Client: What is the starting design, and how does it sit? The target is subunit IIA of a bacterial PTS sugar transporter, and the binder is a 70-residue minibinder.

Target: MKLGEALNEKLIKIPLQKFEKKEIITEMIDVLTASGKIMDREKVLQAVLEREQMMSTGIGNSVAIPHGKSQGVQELVVALGITPQDVNFDALDGKPVRIVFMLVGPEKSSSVHIKMLSRISRLLNQSAFRKKLIDSKSGADVMQIIIDEEKLLEG

Starting design: MSETEEERRRKIRTLFARIVALIKVDFESSPGGDRAEFLAWLEDIADEFSQDNEELKRVLRRVVRAVLSQ

Co-folded model of the target and the binder:
Amino acid sequence: MKLGEALNEKLIKIPLQKFEKKEIITEMIDVLTASGKIMDREKVLQAVLEREQMMSTGIGNSVAIPHGKSQGVQELVVALGITPQDVNFDALDGKPVRIVFMLVGPEKSSSVHIKMLSRISRLLNQSAFRKKLIDSKSGADVMQIIIDEEKLLEG
Amino acid sequence: MSETEEERRRKIRTLFARIVALIKVDFESSPGGDRAEFLAWLEDIADEFSQDNEELKRVLRRVVRAVLSQ
């Protein structure tokens, strides 16, 4: 599954309005509700918060990928948010975050979950792509940037 | 735009190691996972990250095994 197939403008928030880690995660859960696939928001929120406490998902390069598996979600869903300024996400490289991808799925989604995390990470390894996302002014722009970048990775 | 190929390879290796460590936490917190199947998935991902570079492929596969041996 391609990232551009999992996202749409309703699942993209630019700018995010919160700038503290836990509040950003909460804001991103609310963005995810636009998928129509969240059955129990509080269970999903708790799963993501618990996973984040085990090891930060701020993987470096201004990117965090808070995620979780929960009985409160029907299938894999993704949301994207861009912060208006650098935020402290306790990232593994000791640097701030600007790009937040949230990924949640049911407990039996490990294969799909891992593959989507990998795909997001491969895309976000490209510094030009990260800059385009950070400079974006709308969800429509972001959708086009993602679609174009995924085409470049395929060939 | 001034990034050298050596710098690019180091960044890929570093990011990949963080992704493997992150996914390892996910695997260890899930009940009943098949470790051999999980290793196969991570090695497939390592191959994708290598972008057909054989040296990078070997390096990333070593990272998978090193992270999982902890």

Consultant: The structures are models, and every verdict on binding is a prediction drawn from them, not a measurement. Two binder helices meet the target. On the first, L15 and I19 lie against target I59, L22 and V25 cover the area around target R51, and D26 pairs with R51 and H67. On the second, F38, W41, I45, E48 and F49 follow the target helix running from S110 to N125.

Client: Does I19H+F49D compromise predicted binding relative to the start?

Consultant: Yes, severely. Binder I19 touches target I59 and S121, and binder F49 rests against target S121 and R122. With both replaced, the model finds no reliable placement. Putting polar groups into this hydrophobic patch is the likely problem, though the two changes can't be separated.

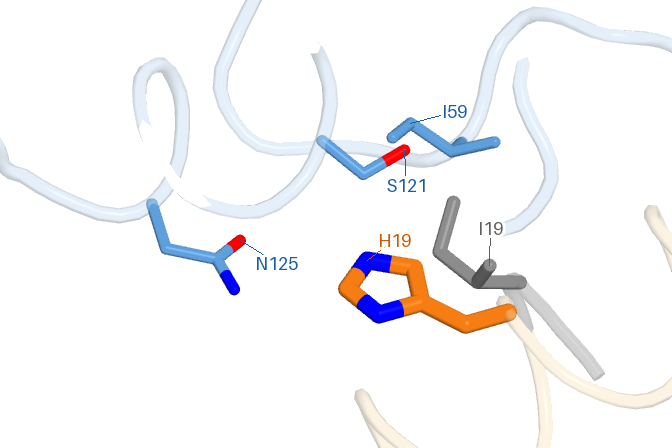
I19H near target I59, S121 and N125, with the old side chain gray, the new one orange and target residues blue. In every panel, a dashed line is a polar contact in that particular model; a bond that most other predictions lack is treated as absent in the text.

Client: Is E48K an upgrade?

Consultant: No, it's predicted to be a sideways move. Binder E48 forms a salt bridge with target R122, and lysine gives that up while still lying against the arginine. The charge pair seems to add little. The start remains the running best.

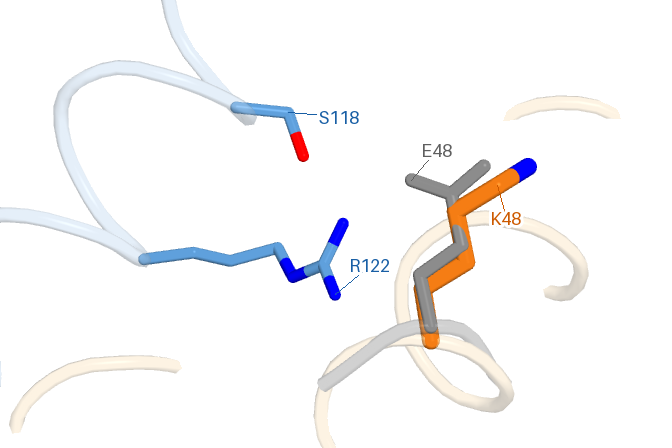
E48K beside target S118 and R122.

Client: After D26A, does predicted binding go down?

Consultant: Yes, steeply. Binder D26 makes a salt bridge to target R51 and a hydrogen bond to target H67. Alanine can do neither, and no dependable pose emerges. As this is a lone change, it points to the aspartate as an anchor.

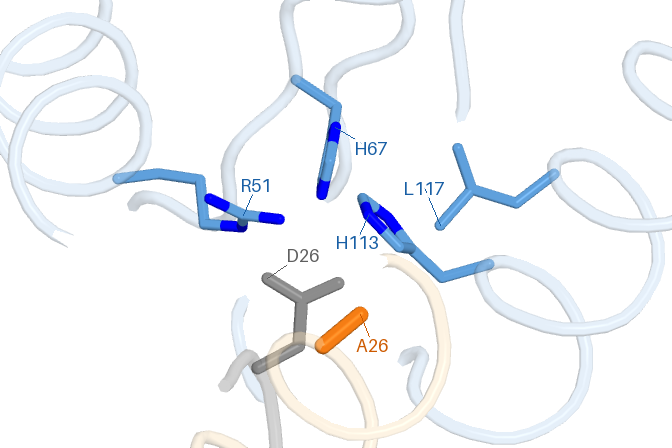
D26A among target R51, H67, H113 and L117.

Client: Consider S30R+E48F. Does it raise, lower or preserve binding?

Consultant: The prediction is that it lowers it. Binder S30 hydrogen-bonds to target K69; arginine instead brings a positive charge close to that lysine, though it pairs with target E107. Binder F48 loses the salt bridge to target R122 but keeps contact and adds a backbone hydrogen bond. Since E48K tolerates losing that bridge, I suspect position 30, without proof.

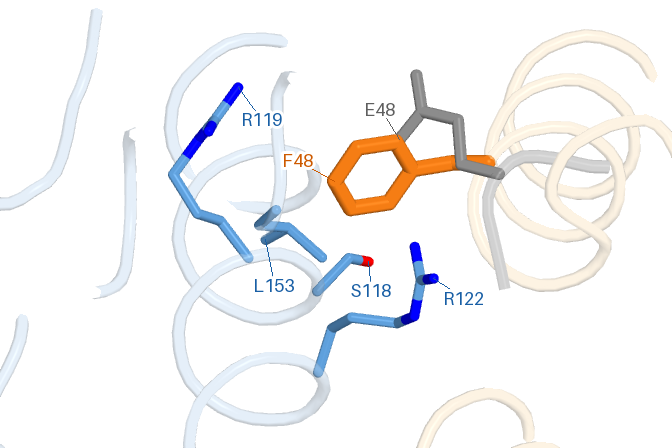
E48F near target S118, R119 and R122.

Client: Does I19V+E48K compromise binding?

Consultant: No, it's a predicted improvement and becomes the running best. Binder V19 loses contact with target I59 and only grazes S121, while binder K48 again leans on target R122. E48K alone is neutral, so valine probably brings the gain. Reduced contact doesn't explain that, though a smaller hydrophobic residue may let the helix settle better.

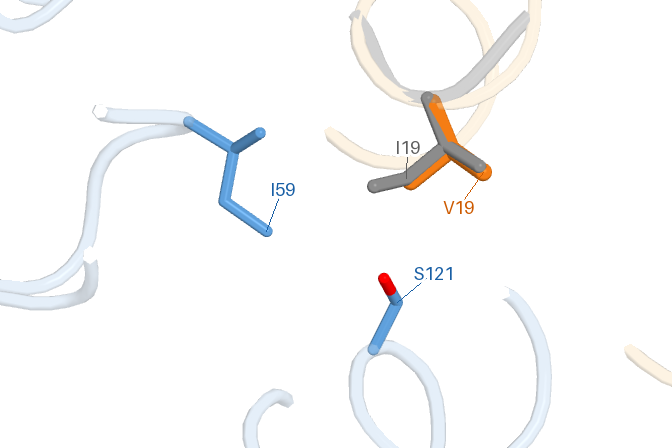
I19V beside target I59 and S121.

Client: Is K48L+F49A an upgrade over that running best?

Consultant: No, it's a large predicted downgrade. Binder K48 and F49 both touch target R122, and F49 also covers S121; without them, the model can't place the binder with confidence. Removing the ring is the likelier cause, since position 48 accepts either charge, but nothing isolates it.

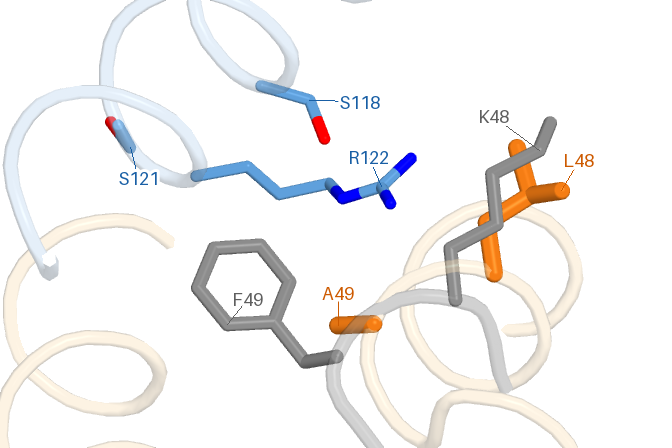
F49A and K48L opposite target S118, S121 and R122.

Client: With V19S+I45K, is binding expected to drop?

Consultant: Yes, by a lot. Binder S19 only brushes target I59 and S121, and K45 hardly reaches target S118, which isoleucine sits against. Binder F38 also loses target I114, and W41 loses S111, despite new contacts elsewhere. Both changes remove hydrophobic surface, which probably loosens the fit.

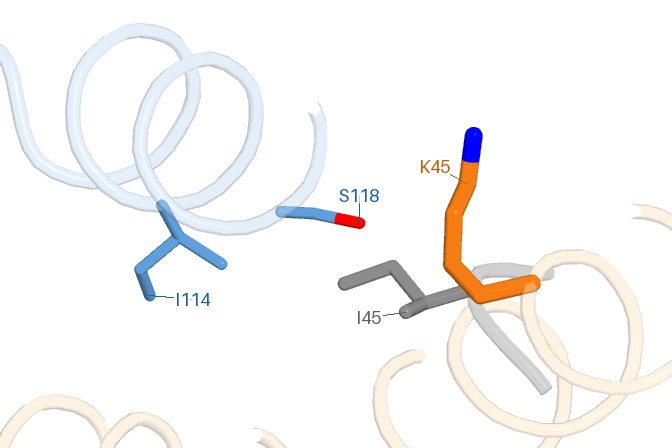
I45K near target I114 and S118.

Client: What does L22M+W41H do to binding?

Consultant: It raises it in the model, and both changes carry forward. Binder M22 keeps leucine's backbone hydrogen bond to target R51 and its contacts with T57, H67 and L117, and also reaches I59. Binder H41 stays against target I114 but trades tryptophan's broad contact with S110 and S111 for a hydrogen bond to S111. Flexible methionine may fill its hollow better, and histidine may suit the serines; either could be responsible.

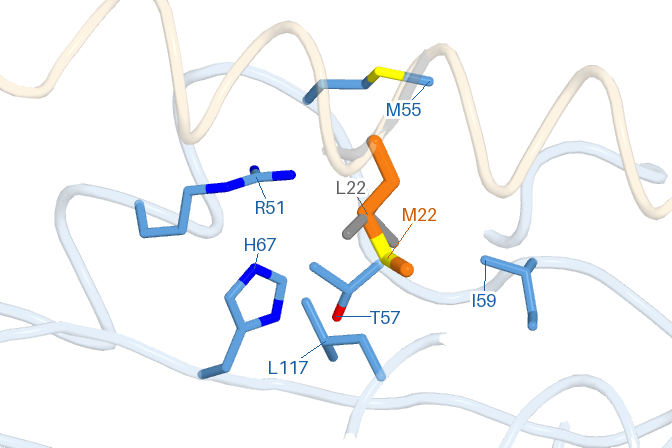
L22M among target R51, M55, T57, I59, H67 and L117.

Client: Does L15R+K48Y compromise binding against the running best?

Consultant: Yes, the predicted loss is large. Binder L15 touches target I59 and N125. Arginine hydrogen-bonds to N125 and meets N61, but leaves I59 and comes near the like charge of target R130. Binder Y48 keeps the contact with target R122. Position 15 looks the more disturbed, though tyrosine may contribute.

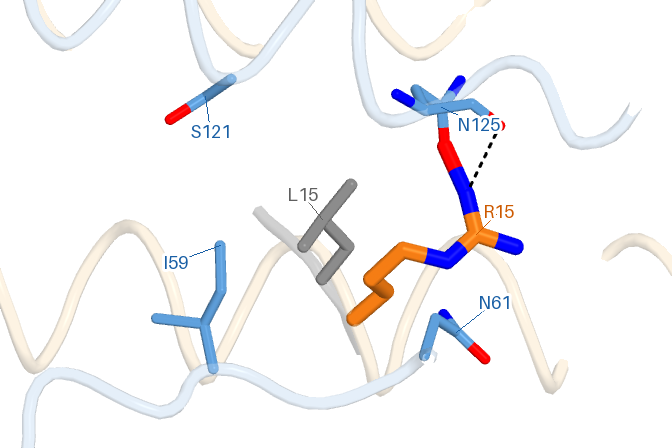
L15R near target I59, N61, S121 and N125.

Client: Is F38S+I45T an upgrade?

Consultant: No, it's a downgrade in the prediction. Binder S38 scarcely touches target I114, where phenylalanine makes firm contact. Binder T45 stays against target S118 and adds a hydrogen bond, which apparently doesn't repay the hydrophobic bulk lost across the pair.

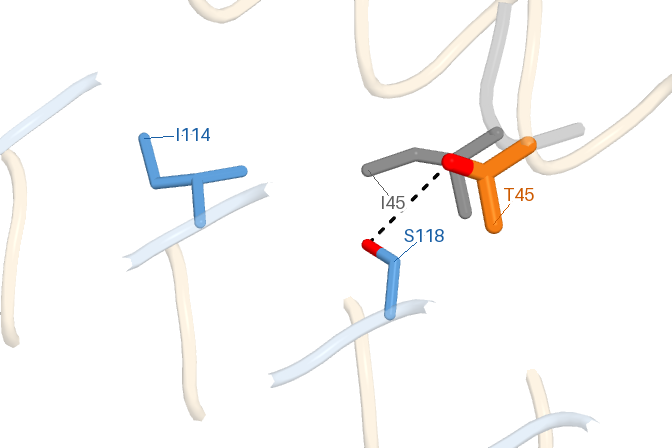
I45T beside target I114 and S118.

Client: Does predicted binding fall with L15F?

Consultant: No, it goes up instead, and this becomes the running best. Binder F15 keeps leucine's contacts with target I59 and N125 and extends to G60, N61 and L124. The gain belongs to this single change, probably because a broad, uncharged ring spans the gap between the target's loop and helix.

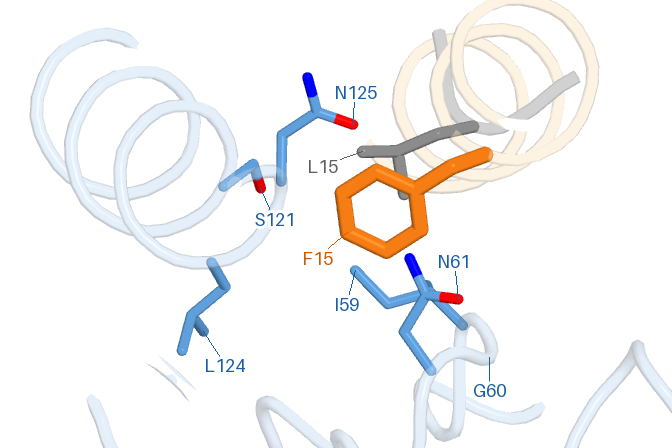
L15F among target I59, G60, N61, L124 and N125.

Client: Consider R18K+F49R. Does it raise, lower or preserve predicted binding?

Consultant: It lowers it sharply. Binder R18 hydrogen-bonds to the backbone of target I59; the shorter lysine stays by I59 and L92 and touches D93, but loses that bond. Binder R49 hydrogen-bonds to target S121, yet gives up N125 and replaces a ring with a positive charge beside R122. Both losses could matter.

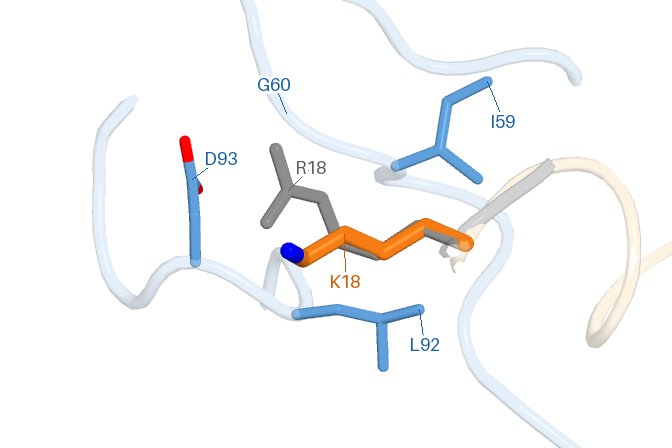
R18K near target I59, G60, L92 and D93.

Client: Does F15N+D26N compromise binding?

Consultant: Yes, it's predicted to be weaker. Binder N15 swaps the ring's wide contact for a hydrogen bond to target N125. Binder N26, lacking a charge, leaves target R51 and H67 for K69 and L117, and binder M22 loses its backbone bond to R51. The new hydrogen bonds seem a poor substitute for the ring and salt bridge.

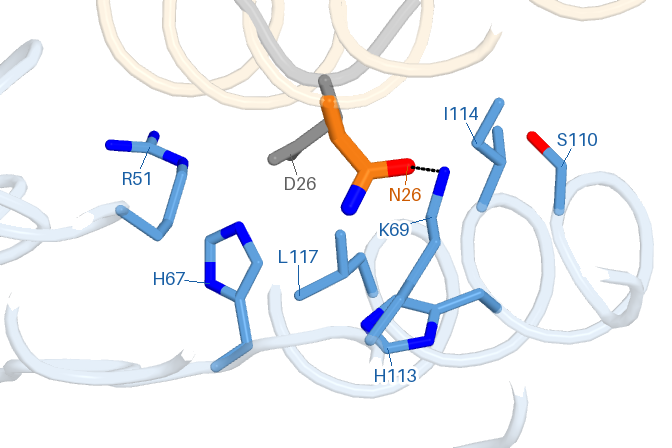
D26N among target R51, H67, K69 and L117.

Client: Is I23L+G32D an upgrade?

Consultant: Yes, a predicted upgrade, and the running best takes both. Binder L23 keeps isoleucine's contact with target I114 and adds L117. Binder D32 lightly touches target K108 and S110, where glycine has no lasting contact. Binder E37 also gains a hydrogen bond to target S111 and a salt bridge to K115. Leucine's shape may suit the hydrophobic patch, but the loop change could matter too.

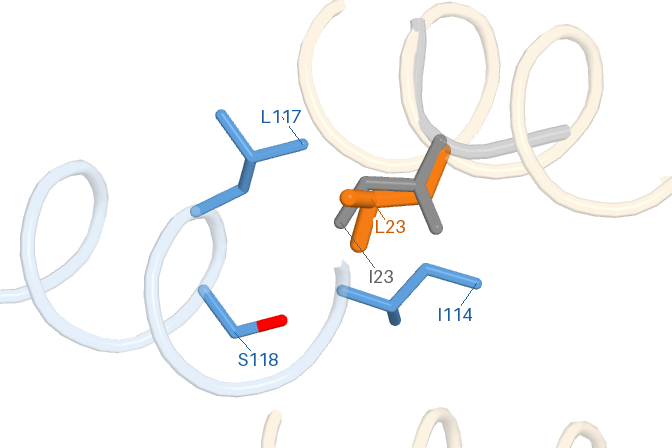
I23L beside target I114, L117 and S118.

Client: After M1S+V59A, does binding go down?

Consultant: No, it stays about level in the model. Neither binder position, at the chain's start and in the third helix, makes lasting contact with the target before or after. The running best stands.

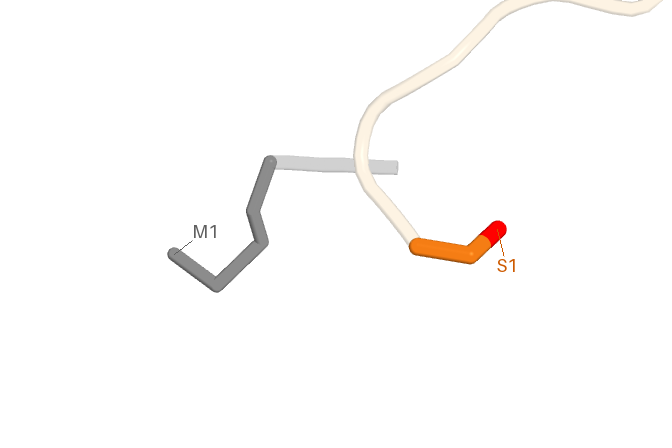
M1S, with the old binder laid onto the new pose and no target residue close enough to draw.

Client: Which way does L23H+V25A move binding?

Consultant: It's predicted to lower it. Binder H23 still touches target I114 and L117 and adds a hydrogen bond to S118, but puts a polar ring against hydrophobic residues. Binder A25 keeps only target M55, losing valine's contacts with R51 and M54. Either change could weaken the packing.

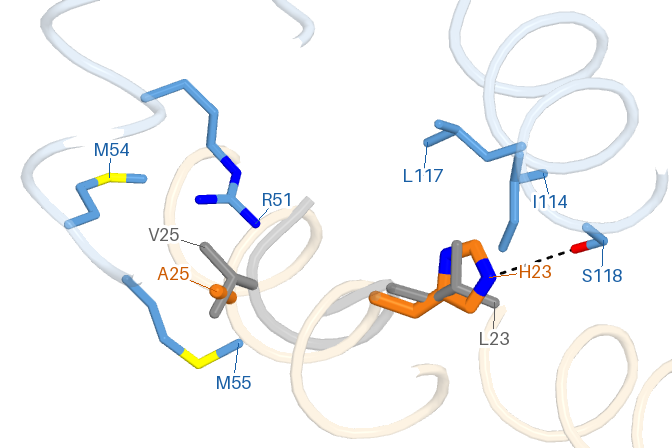
L23H and V25A with target R51, M54, M55, I114, L117 and S118.

Client: Does I12T+G33M compromise binding?

Consultant: No, it's predicted to roughly match the running best, which stays. Binder T12 hydrogen-bonds to target N125, which isoleucine only skims, and binder M33 reaches target S110, S111 and I114, which glycine doesn't. Binder E37 loses its salt bridge to target K115, possibly offsetting those gains.

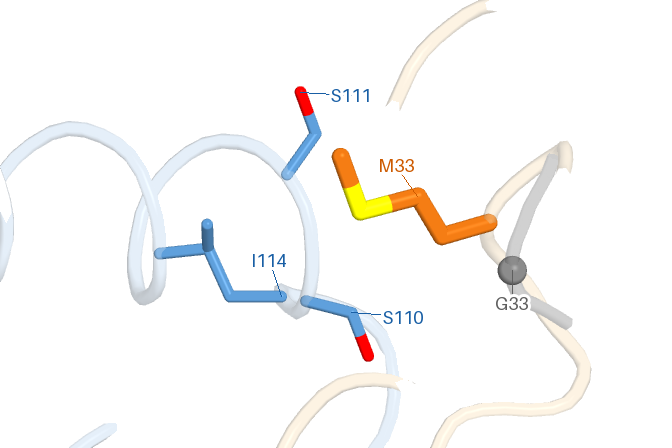
G33M near target S110, S111 and I114.

Client: Is I12T+S29Q an upgrade?

Consultant: No, the model makes it a sideways move, so it isn't kept. Binder T12 again bonds to target N125, and binder Q29 meets target M54 more fully than serine does. The bridge from binder E37 to target K115 is again lost. Extra contacts at the rim seem to bring no net benefit.

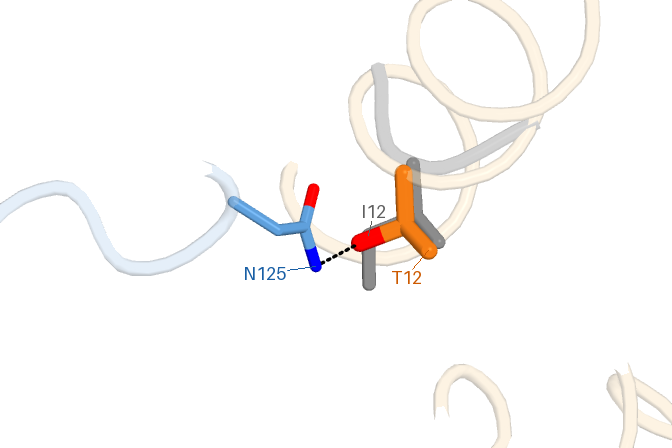
I12T beside target N125.

Client: With L23F+F38I, does predicted binding go down?

Consultant: Yes, drastically. Binder F23 keeps target I114 and L117 and adds S118, but binder I38 nearly loses I114. Binder M22 also parts from target L117, and the bridge to K115 disappears. The ring at 23 may crowd the site while isoleucine underfills it, so being hydrophobic seems insufficient without the matching shape.

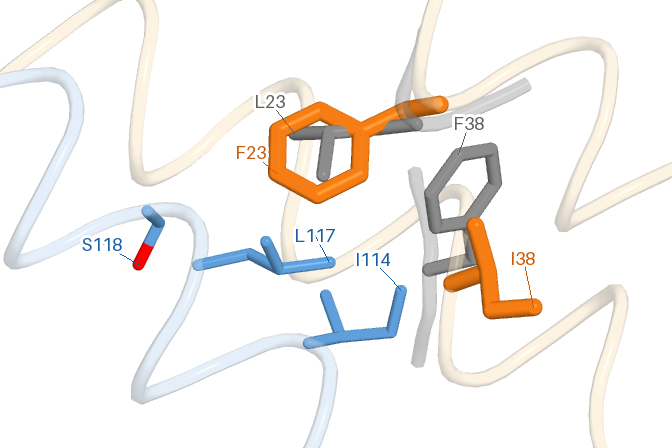
L23F and F38I near target I114, L117 and S118.

Client: Which design is best overall?

Consultant: The one carrying L15F+I19V+L22M+I23L+G32D+W41H+E48K. Its modelled interface is confident, and it's predicted to bind far better than the start.

Final design: MSETEEERRRKIRTFFARVVAMLKVDFESSPDGDRAEFLAHLEDIADKFSQDNEELKRVLRRVVRAVLSQ

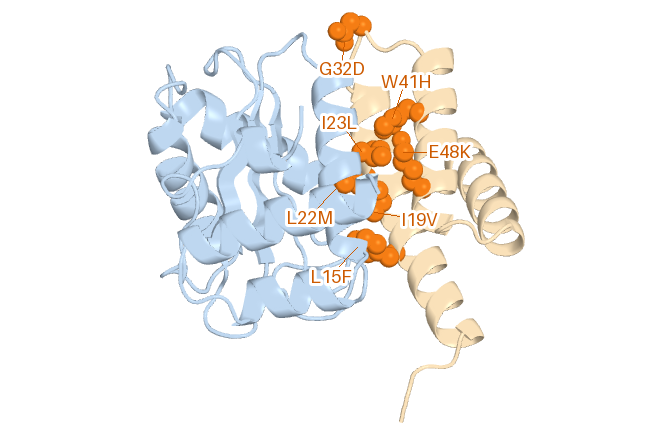
The final complex, with the target pale blue, the binder pale orange and side chains that differ from the start as orange spheres.

Client: What does this target want from a binder?

Consultant: The predictions favor well-fitted hydrophobic side chains around a polar anchor. The clearest single-change evidence supports aspartate at binder position 26, pairing with target R51 and H67, and phenylalanine at 15, spanning target I59 to N125.

The other preferences rest largely on paired changes. On the binder's first helix, they are R18 for the backbone of target I59, a compact valine at 19, methionine at 22 by target T57 and H67, leucine at 23 against target I114 and L117, and V25 by target M54 and M55. On the second, they are F38 against target I114, I45 against S118 and F49 over S121 and R122. Binder S30 and H41 supply hydrogen bonds, with H41 bonding to target S118 in the final model, and position 48 tolerates either charge.

The predictions disfavor removing the charge at 26, putting polar or charged residues at 15, 19, 45 or 49, shrinking F38 or F49, and bringing new positive charge close to target K69 or R130. An added hydrogen bond doesn't appear to make up for lost hydrophobic fit.